The starting design, an 80-residue minibinder, sat with its second and third helices and its C-terminal loop against the target, a TRAP-type C4-dicarboxylate transport system substrate-binding protein from Alphaproteobacteria. All structures and outcomes were computational predictions, and the effects on binding were not measured experimentally.

Target sequence: MTKASSARRADRHKSQGRPPVLRRLLSGALLAAAAATPALAQDKIELKVAHLFSNELYLWAEGGKKMVDAVEKATDGQVSFTVYPSGQLGKDTLAALQSGLADIAIVIPAYNAQKLPLSSVAELPGLYADSCEASASMSAIAAPDGVLGQAEYDPQGVRLLFANVQPGYNLFMGKTDPQNLEAIKGKKIRAVGNSGVRTISALGAVPVQITVSEVYDSLSRGTIDGALYNYIGLPDYDLPDLLKYSVQGPRFGGTAIIYAMRNETWDKLPPEVQQHFTEAAAKARENLCTWQQENTLSIREDIVAGKGHTVVTLSPEENARWEAPFPGVIDAWLGDMSSAGKDGQAILDAYRGKAAE

Starting binder: MTEAEKIQLKKVLELIDKILAKMKERGEKDAQAYEWIKEVKEKLENYPEEFDLDALKRGYEALTSLLEQANSDKDPFRDL

Here is the predicted structure of the unmutated complex.
């Protein structure tokens, strides 16, 4: 048990997180200027946003951008945003929030597993079929009043604006027709993260942990036979040229994408601005997951029509065979959380209690 | 400022200088971030008493992550 727990770090972080930005802005001259203006005028609030993607990537363009644009519009420009894309403020966007380099960030829990281990609940297989259901559940439990938000995000000094759970992964195969488990047994399949690796192993295949940018060349050389991935990302890496099969049926896990604000920033926002963020975040959550579902279908149809791709829809009986080992993957995750001193069961129960499947 | 704060401030400023040099090498794609980090440096130099030890340590952690990203040729989006 760590006595240097979140509470002690939270106390230090609260002290550290306020002074660098706001001390300079809070000189007495600011109050005098406000007294000289019409009663409804407010000082401008400029917030810094950090994320890891290009500004054209859908996780920004259809998610975070929709939120910040709506807030800027609703406040008539009182709140404005400077966006730092492409990891310009570092790959560890959670640290950027904690230090005050950014006020808002897109945080990927998979890249922050030491600080956000419980958020990997979104990676577990067998729980959700679509991104909107998973995103709604993740957003509810990671909210400031939710069990995950209280256990994991508040101790880090940050709060959820909204969550996205990427569309569930599909199994894609190059040349192998994946009609059943026997067809993929022993095949080398790209997977990432503990849950993905365990899932592929549990199916009787051989997991290969490589980044998506390595997948094309690995398929070409035959060092892998397939990949866990999503349809939306395939075109960006030219993967439809090589991945000729996908499997429909098994609920593979995904990954969580967290849109978060620094607690110290939130606490200093006027209540009406807080309300604008709450409303804008909810709409952005729905916009993003809806866009993901529509684009998944569109890309799937395009590669079937134009790239000779075959979608293999498993029978209910075969699907049950593929999903049969998934509870064991979940049990292994629960063991991981317990070994880290975390209550994974409480988080899992909350996460799947929002499932409407 | 305490002696611990002075020592930590010096470490932060040295790290910022390395970061600014790397950003300058990368040119216009880092220009907006360069200007922000330059502003952070100026705040630390001109108003050092506004930063307690915990703020300086959190800053160091974030800046270390930033320098690691600036030195890496890996695409940070490859796992998505």
């Amino acid at each position: 048990m760590t006595k240097a727990s979140s509470a002690r770090r939270a106390d230090r972080h609260k002290s550290q997180g306020r002074p660098p930005v706001l001390r300079r802005l809070l000189s007495g001259a600011l109050l005098a200027a406000a007294a000289a203006t019409p009663a409804l005028a407010q000082d401008k609030i400029e917030l810094k946003v950090a994320h890891l993607f290009s500004n054209e990537l859908y996780l920004w363009a259809e998610g975070g951008k929709k939120m910040v644009d709506a807030v800027e519009k609703a406040t008539d420009g009182q709140v404005s945003f400077t966006v730092y894309p492409s990891g310009q403020l570092g790959k560890d966007t959670l640290a950027a929030l904690q230090s005050g380099l950014a006020d808002i960030a897109i945080v990927i829990p998979a890249y922050n597993a030491q600080k956000l281990p419980l958020s990997s609940v979104a990676e577990l297989p067998g729980l959700y079929a679509d991104s909107c259901e998973a995103s709604a559940s993740m957003s509810a439990i990671a909210a400031p009043d939710g069990v995950l938000g209280q256990a994991e995000y508040d101790p880090q000094g940050v709060r959820l604006l909204f969550a996205n759970v990427q569309p569930g992964y599909n199994l894609f195969m190059g040349k192998t027709d994946p009609q059943n488990l026997e067809a993929i047994k022993g095949k080398k399949i790209r997977a990432v993260g503990n849950s993905g690796v365990r899932t592929i192993s549990a199916l009787g295949a051989v997991p290969v942990q490589i980044t998506v940018s390595e997948v094309y060349d690995s398929l070409s050389r035959g060092t892998i036979d397939g990949a866990l991935y999503n349809y939306i990302g395939l075109p960006d890496y030219d993967l439809p040229d090589l991945l000729k099969y996908s499997v429909q049926g098994p609920r593979f896990g995904g990954t969580a994408i967290i849109y978060a604000m620094r607690n110290e920033t939130w606490d200093k926002l006027p209540p009406e601005v807080q309300q604008h963020f709450t409303e804008a975040a909810a709409k952005a959550r729905e916009n993003l997951c809806t866009w993901q579902q529509e684009n998944t279908l569109s890309i799937r149809e395009d590669i079937v029509a134009g790239k000779g791709h075959t979608v293999v829809t498993l029978s209910p009986e075969e699907n049950a065979r593929w999903e049969a080992p998934f509870p064991g993957v979940i049990d292994a995750w629960l063991g991981d959380m317990s070994s880290a001193g975390k209550d994974g069961q409480a988080i899992l129960d909350a996460y799947r209690g929002k499932a409407a499947e | 400022m305490t002696e611990a704060e002075k020592i930590q401030l010096k470490k932060v400023l040295e790290l910022i200088d390395k970061i600014l040099a790397k950003m300058k090498e990368r040119g216009e794609k880092d220009a907006q971030a360069y200007e922000w980090i330059k502003e952070v440096k100026e705040k630390l130099e001109n108003y050092p008493e506004e930063f307690d030890l915990d703020a300086l340590k959190r800053g160091y952690e974030a800046l270390t992550s930033l320098l690691e990203q600036a030195n890496s040729d890996k695409d940070p989006f490859r796992d998505l």

Helix 2 lay over target Tyr84, Gln88 and Leu89, helix 3 followed the target from Leu89 to Ser99, and the tail reached target Phe53, Ile108 and Tyr111. Each mutant was made from and compared with the parent sequence, meaning the best design up to that point.

The binder edit p.Leu66Asn, in helix 3, ranked far lower. The leucine had rested against target Leu89 and Gly90, whereas the mutant could not be placed reliably. A polar amide probably suited this nonpolar contact poorly.

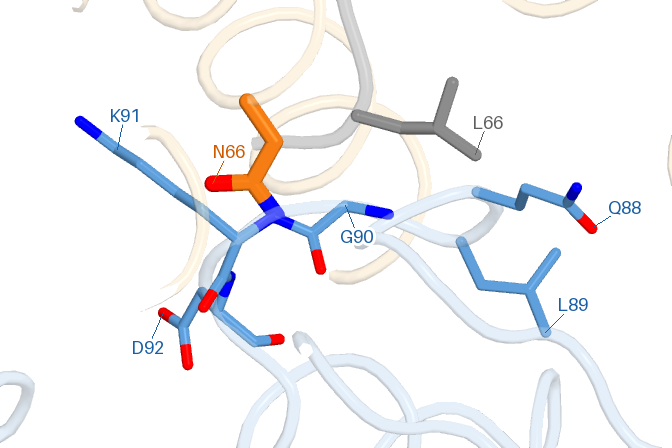
The p.Leu66Asn edit on the parent pose, with the old side chain gray, the new one orange and target Gln88 through Asp92 blue. These views use one predicted model apiece and draw its polar contacts as dashes; a bond that most other predictions lack is treated as absent in the text.

With p.Leu66Ile, predicted affinity rose sharply. Isoleucine kept target Leu89 but released Gly90, and the pose shifted: binder Val40 met target Leu101, binder Glu61 met target Ala95, and binder Arg58 escaped the like charge of target Arg262. The branched, still hydrophobic side chain may have seated both helices better. This became the parent sequence.

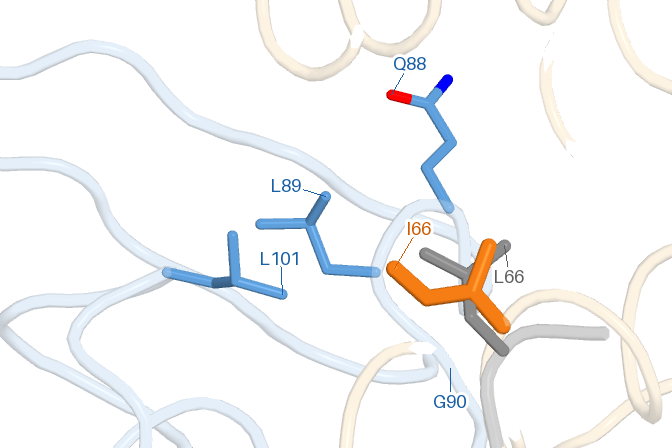
The p.Leu66Ile edit beside target Gln88, Leu89, Gly90 and Leu101.

Together, p.Ala33Arg and p.Leu80His ranked far worse. In helix 2, Ala33 had fitted against target Tyr84 and Gln88; in a different pose, the arginine formed a salt bridge with target Glu264, near Arg262. In the tail, His80 lost the leucine's contact with target Ile108 and its backbone hydrogen bond to Tyr169. Either edit could have been responsible.

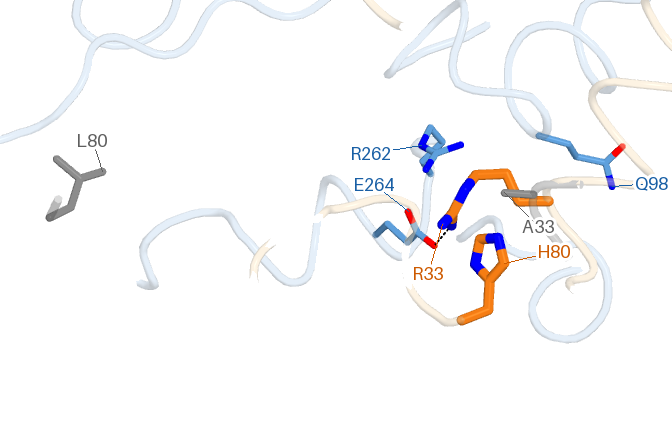
The p.Ala33Arg and p.Leu80His edits with target Gln98, Arg262 and Glu264, the parent overlaid on the new pose.

The helix 3 edit p.Gln69Met was predicted to be tolerated, without gain. Methionine touched target Gly87 as glutamine had, suggesting that the amide was dispensable. The pose shifted and binder Asp75 gained a hydrogen bond to target Tyr237, but the parent sequence stayed.

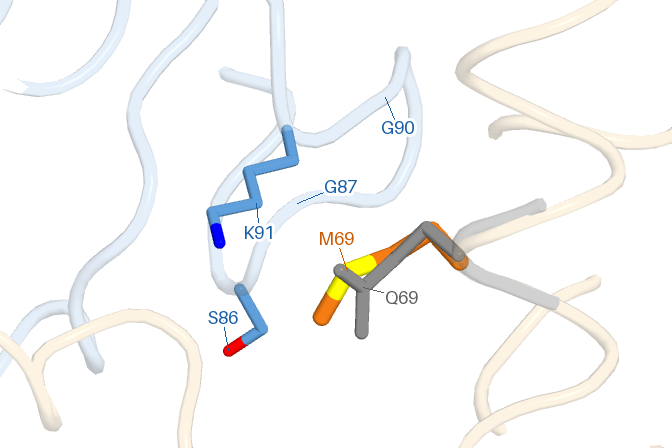
The p.Gln69Met edit near target Ser86, Gly87, Gly90 and Lys91.

Combining p.Ala62Met with p.Phe77Ile was predicted to destabilize the complex severely. Met62 in helix 3 kept target Ala95 and added Leu101, while binder Val40 lost that leucine as the pose moved. In the tail, Phe77 had spanned target Leu52, Phe53, Leu57 and Leu59, but isoleucine reached only Phe53. Crowding under the helix, loss of the ring, or both could explain it.

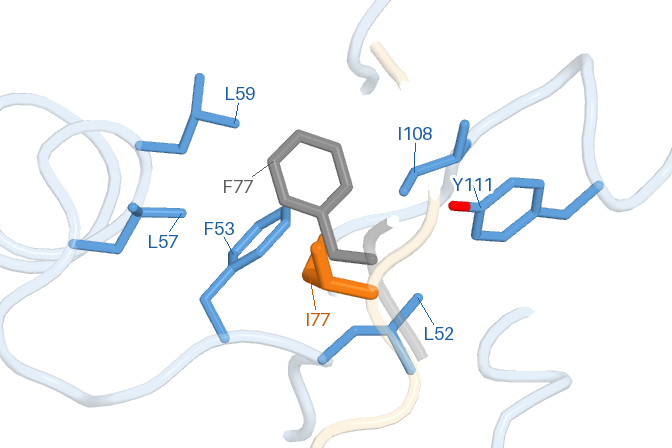
The p.Phe77Ile edit among target Leu52, Phe53, Leu57 and Leu59.

The p.Trp36Tyr mutant ranked about level with the parent sequence. From helix 2, tyrosine preserved the contacts with target Lys48, Tyr84, Leu89 and Leu101, including the hydrogen bond to the Leu101 backbone, so the smaller ring seemed sufficient. Binder Gln32 lost target Thr82, and binder Leu80 its bond to target Tyr169, at no evident cost.

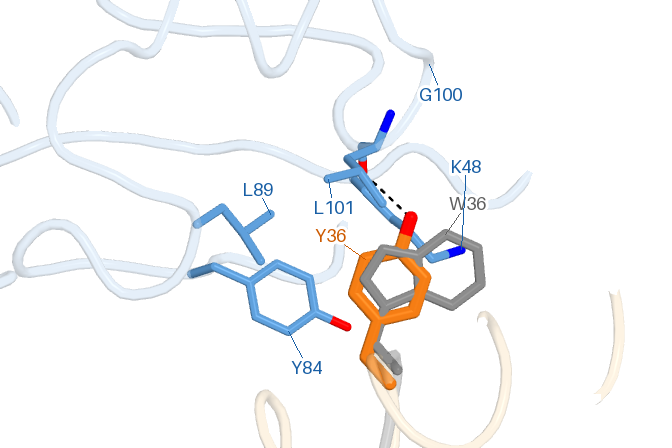
The p.Trp36Tyr edit with target Lys48, Tyr84, Leu89 and Leu101.

With p.Asp52Leu, predicted affinity fell. Neither residue in this binder loop steadily engaged the target, while binder Arg58 gained both a salt bridge to target Glu264 and a like-charged neighbor in target Arg262. The contacts offered no clear explanation; perhaps aspartate suited the loop itself better.

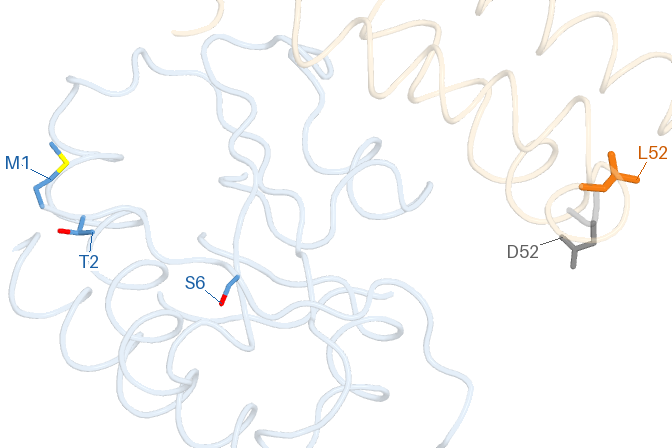
The p.Asp52Leu edit with target Met1, Thr2 and Ser6.

The pair p.Gln32Phe and p.Arg78Ile was predicted to be highly damaging. Gln32 in helix 2 had lain against target Thr82 and Tyr84 and hydrogen-bonded to the Val83 backbone, while the tail's Arg78 had sat near positively charged target Lys91. No dependable pose emerged for the mutant, and the two hydrophobic replacements could not be judged separately.

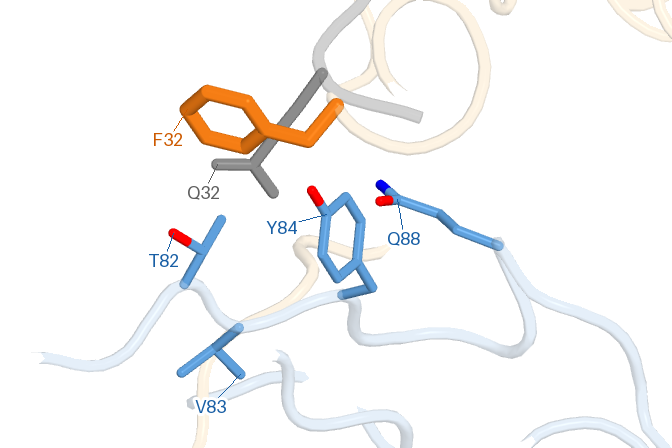
The p.Gln32Phe edit on the parent pose, beside target Thr82, Val83 and Tyr84.

Introducing p.Glu49Trp and p.Asp79Phe left the ranking essentially unchanged. The binder's loop residue Glu49 had only grazed target Arg9, and tryptophan found no lasting partner. In the tail, Phe79 replaced the aspartate's glancing contacts with packing and a backbone hydrogen bond to target Tyr111, yet the pair brought no net benefit.

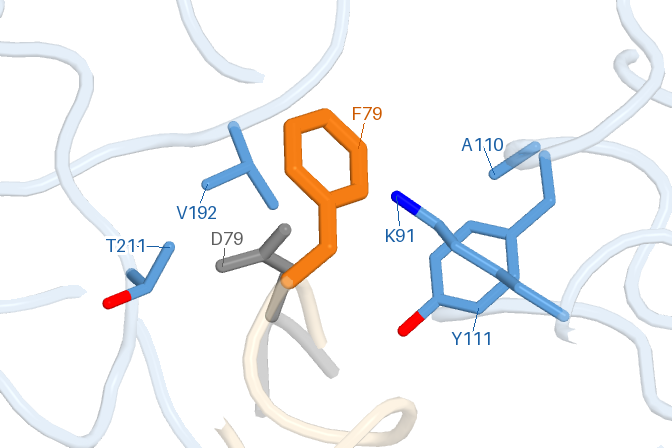
The p.Asp79Phe edit near target Lys91, Tyr111, Val192 and Thr211.

On its own, p.Gln32Leu was predicted to be neutral. Leucine held on to target Tyr84 while giving up Thr82 and the hydrogen bond to Val83. That bond therefore appeared dispensable, and its loss alone was unlikely to explain the earlier double mutant containing Phe32.

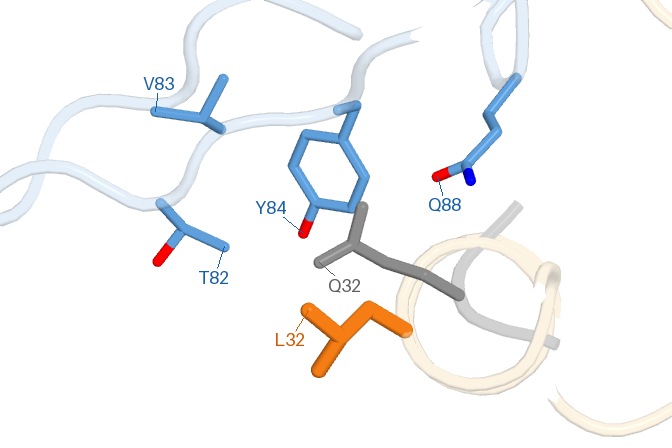
The p.Gln32Leu edit beside target Thr82, Val83, Tyr84 and Gln88.

A mutant carrying p.Ala33Asn and p.Ala62Leu ranked much lower. Asn33 lost the alanine's contacts with target Tyr84 and Gln88, and Leu62 traded target Ala95 for Ala96 and Leu101. As the pose shifted, binder Lys29 and Gln32 lost their hydrogen bonds to the target. Larger side chains may have pried the helices from a close fit, though neither edit was tested alone.

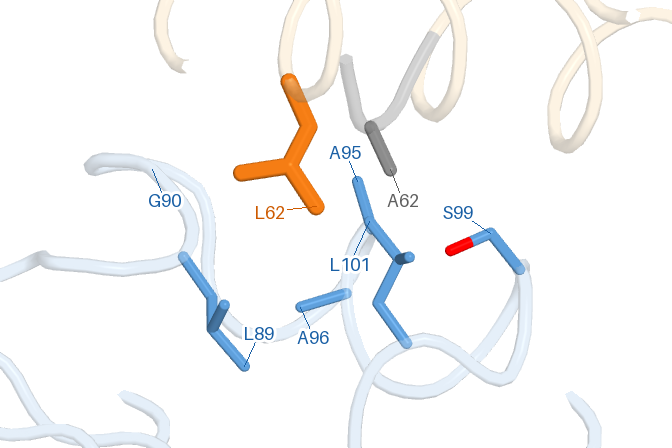
The p.Ala62Leu edit among target Ala95, Ala96, Ser99 and Leu101.

After p.Pro76Ser, predicted affinity hardly moved. This tail proline had contacted target Leu52 and made a backbone hydrogen bond to Tyr111. In a shifted pose, serine merely brushed Leu52 and binder Phe77 lost target Leu57, suggesting some freedom in how the tail lay.

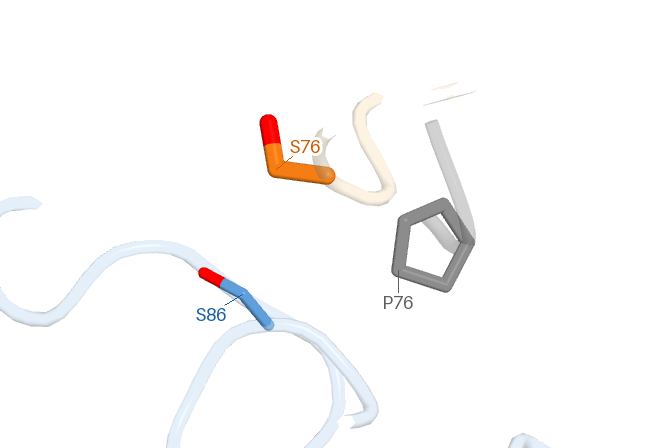
The p.Pro76Ser edit near target Ser86, the parent overlaid on the new pose.

The edit p.Trp36Phe ranked neither better nor worse. Phenylalanine retained target Lys48, Tyr84, Leu89 and Leu101 but lacked the hydrogen bond to the Leu101 backbone. Taken with the tyrosine mutant, this implied that ring packing mattered more here than the bond.

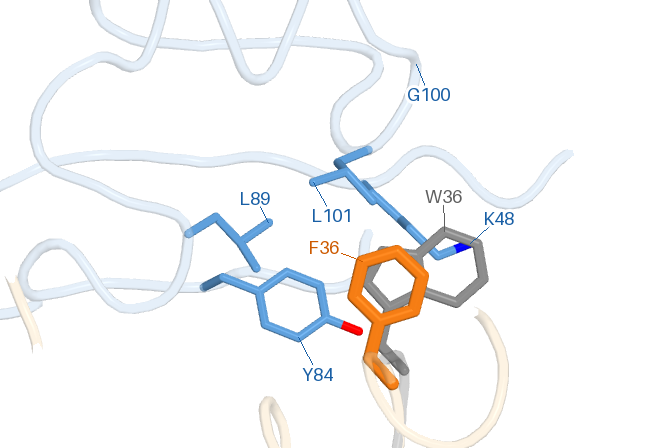
The p.Trp36Phe edit with target Lys48, Tyr84, Leu89 and Leu101.

With p.Met1Asp and p.Gln69Asn, the ranking held steady. The binder's first residue had no consistent target contact in either form. Asn69 stayed against target Gly87 and added hydrogen bonds to the Ser86 and Gly87 backbone, which perhaps only repaid the cost of displacing water.

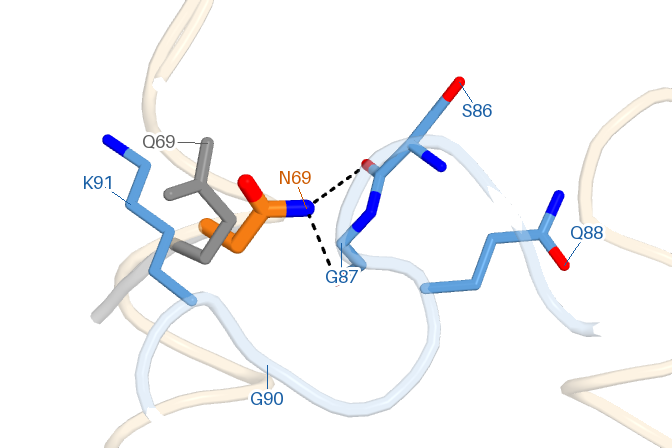
The p.Gln69Asn edit beside target Ser86, Gly87 and Gln88.

The combination of p.Gly59Leu and p.Arg78Asp was predicted to be advantageous. In helix 3, Gly59 had scarcely reached target Ser99, whereas leucine made a hydrophobic contact with target Leu101. In the tail, Asp78 removed a positive charge near target Lys91 and hydrogen-bonded to target Thr211 and Ser213. Either could have helped, and both entered the parent sequence.

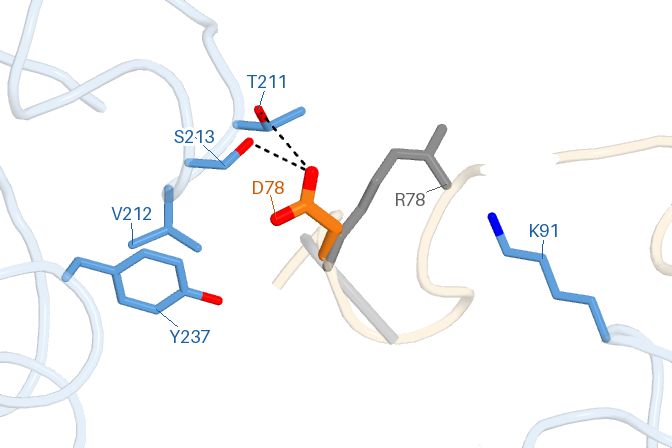
The p.Arg78Asp edit with target Lys91, Thr211, Val212 and Ser213.

Against that parent sequence, p.Ser65His ranked about the same. The helix 3 serine had hydrogen-bonded to the backbone of target Lys91 and Asp92; histidine still touched and bonded to Asp92, which apparently sufficed. Binder Pro76 gained target Ser86, while binder Leu80 lost its bond to target Tyr169. The edit was not kept.

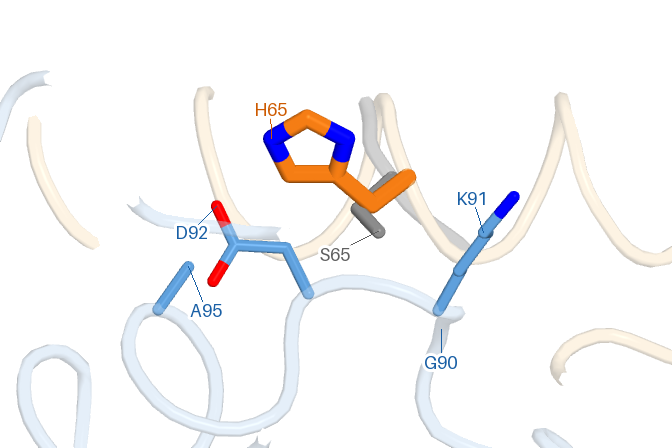
The p.Ser65His edit near target Gly90, Lys91, Asp92 and Ala95.

The best design overall carried p.Leu66Ile, p.Gly59Leu and p.Arg78Asp. It ranked far higher than the start, and its interface was predicted with confidence.

Final binder: MTEAEKIQLKKVLELIDKILAKMKERGEKDAQAYEWIKEVKEKLENYPEEFDLDALKRLYEALTSILEQANSDKDPFDDL

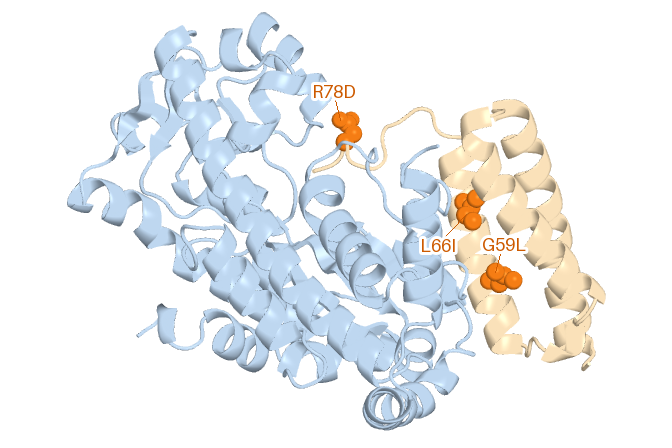
The final complex, with the target pale blue, the binder pale orange and the side chains changed from the start as orange spheres.

For this target, the predictions favored hydrophobic coverage of its Tyr84, Leu89 and Leu101. The clearest preference was for isoleucine at binder position 66, against target Leu89, while tryptophan, tyrosine and phenylalanine served about equally at binder position 36. As a pair, leucine at 59, reaching target Leu101, and aspartate at 78, bonding to target Thr211 and Ser213, were also favored.

The predictions further supported keeping the binder's small Ala33 and Ala62 where the helices approached the target closely, and its hydrophobic Phe77 and Leu80 against target Phe53 and Ile108, although this evidence came only from paired edits. Binder positions 65, 69, 76 and 79 accepted the replacements tried, as position 32 did leucine, and extra hydrogen bonds did not reliably raise the ranking. The changes to avoid were a polar asparagine at 66, leucine in place of Asp52, Phe32 combined with Ile78 and, probably, added bulk at 33 or 62.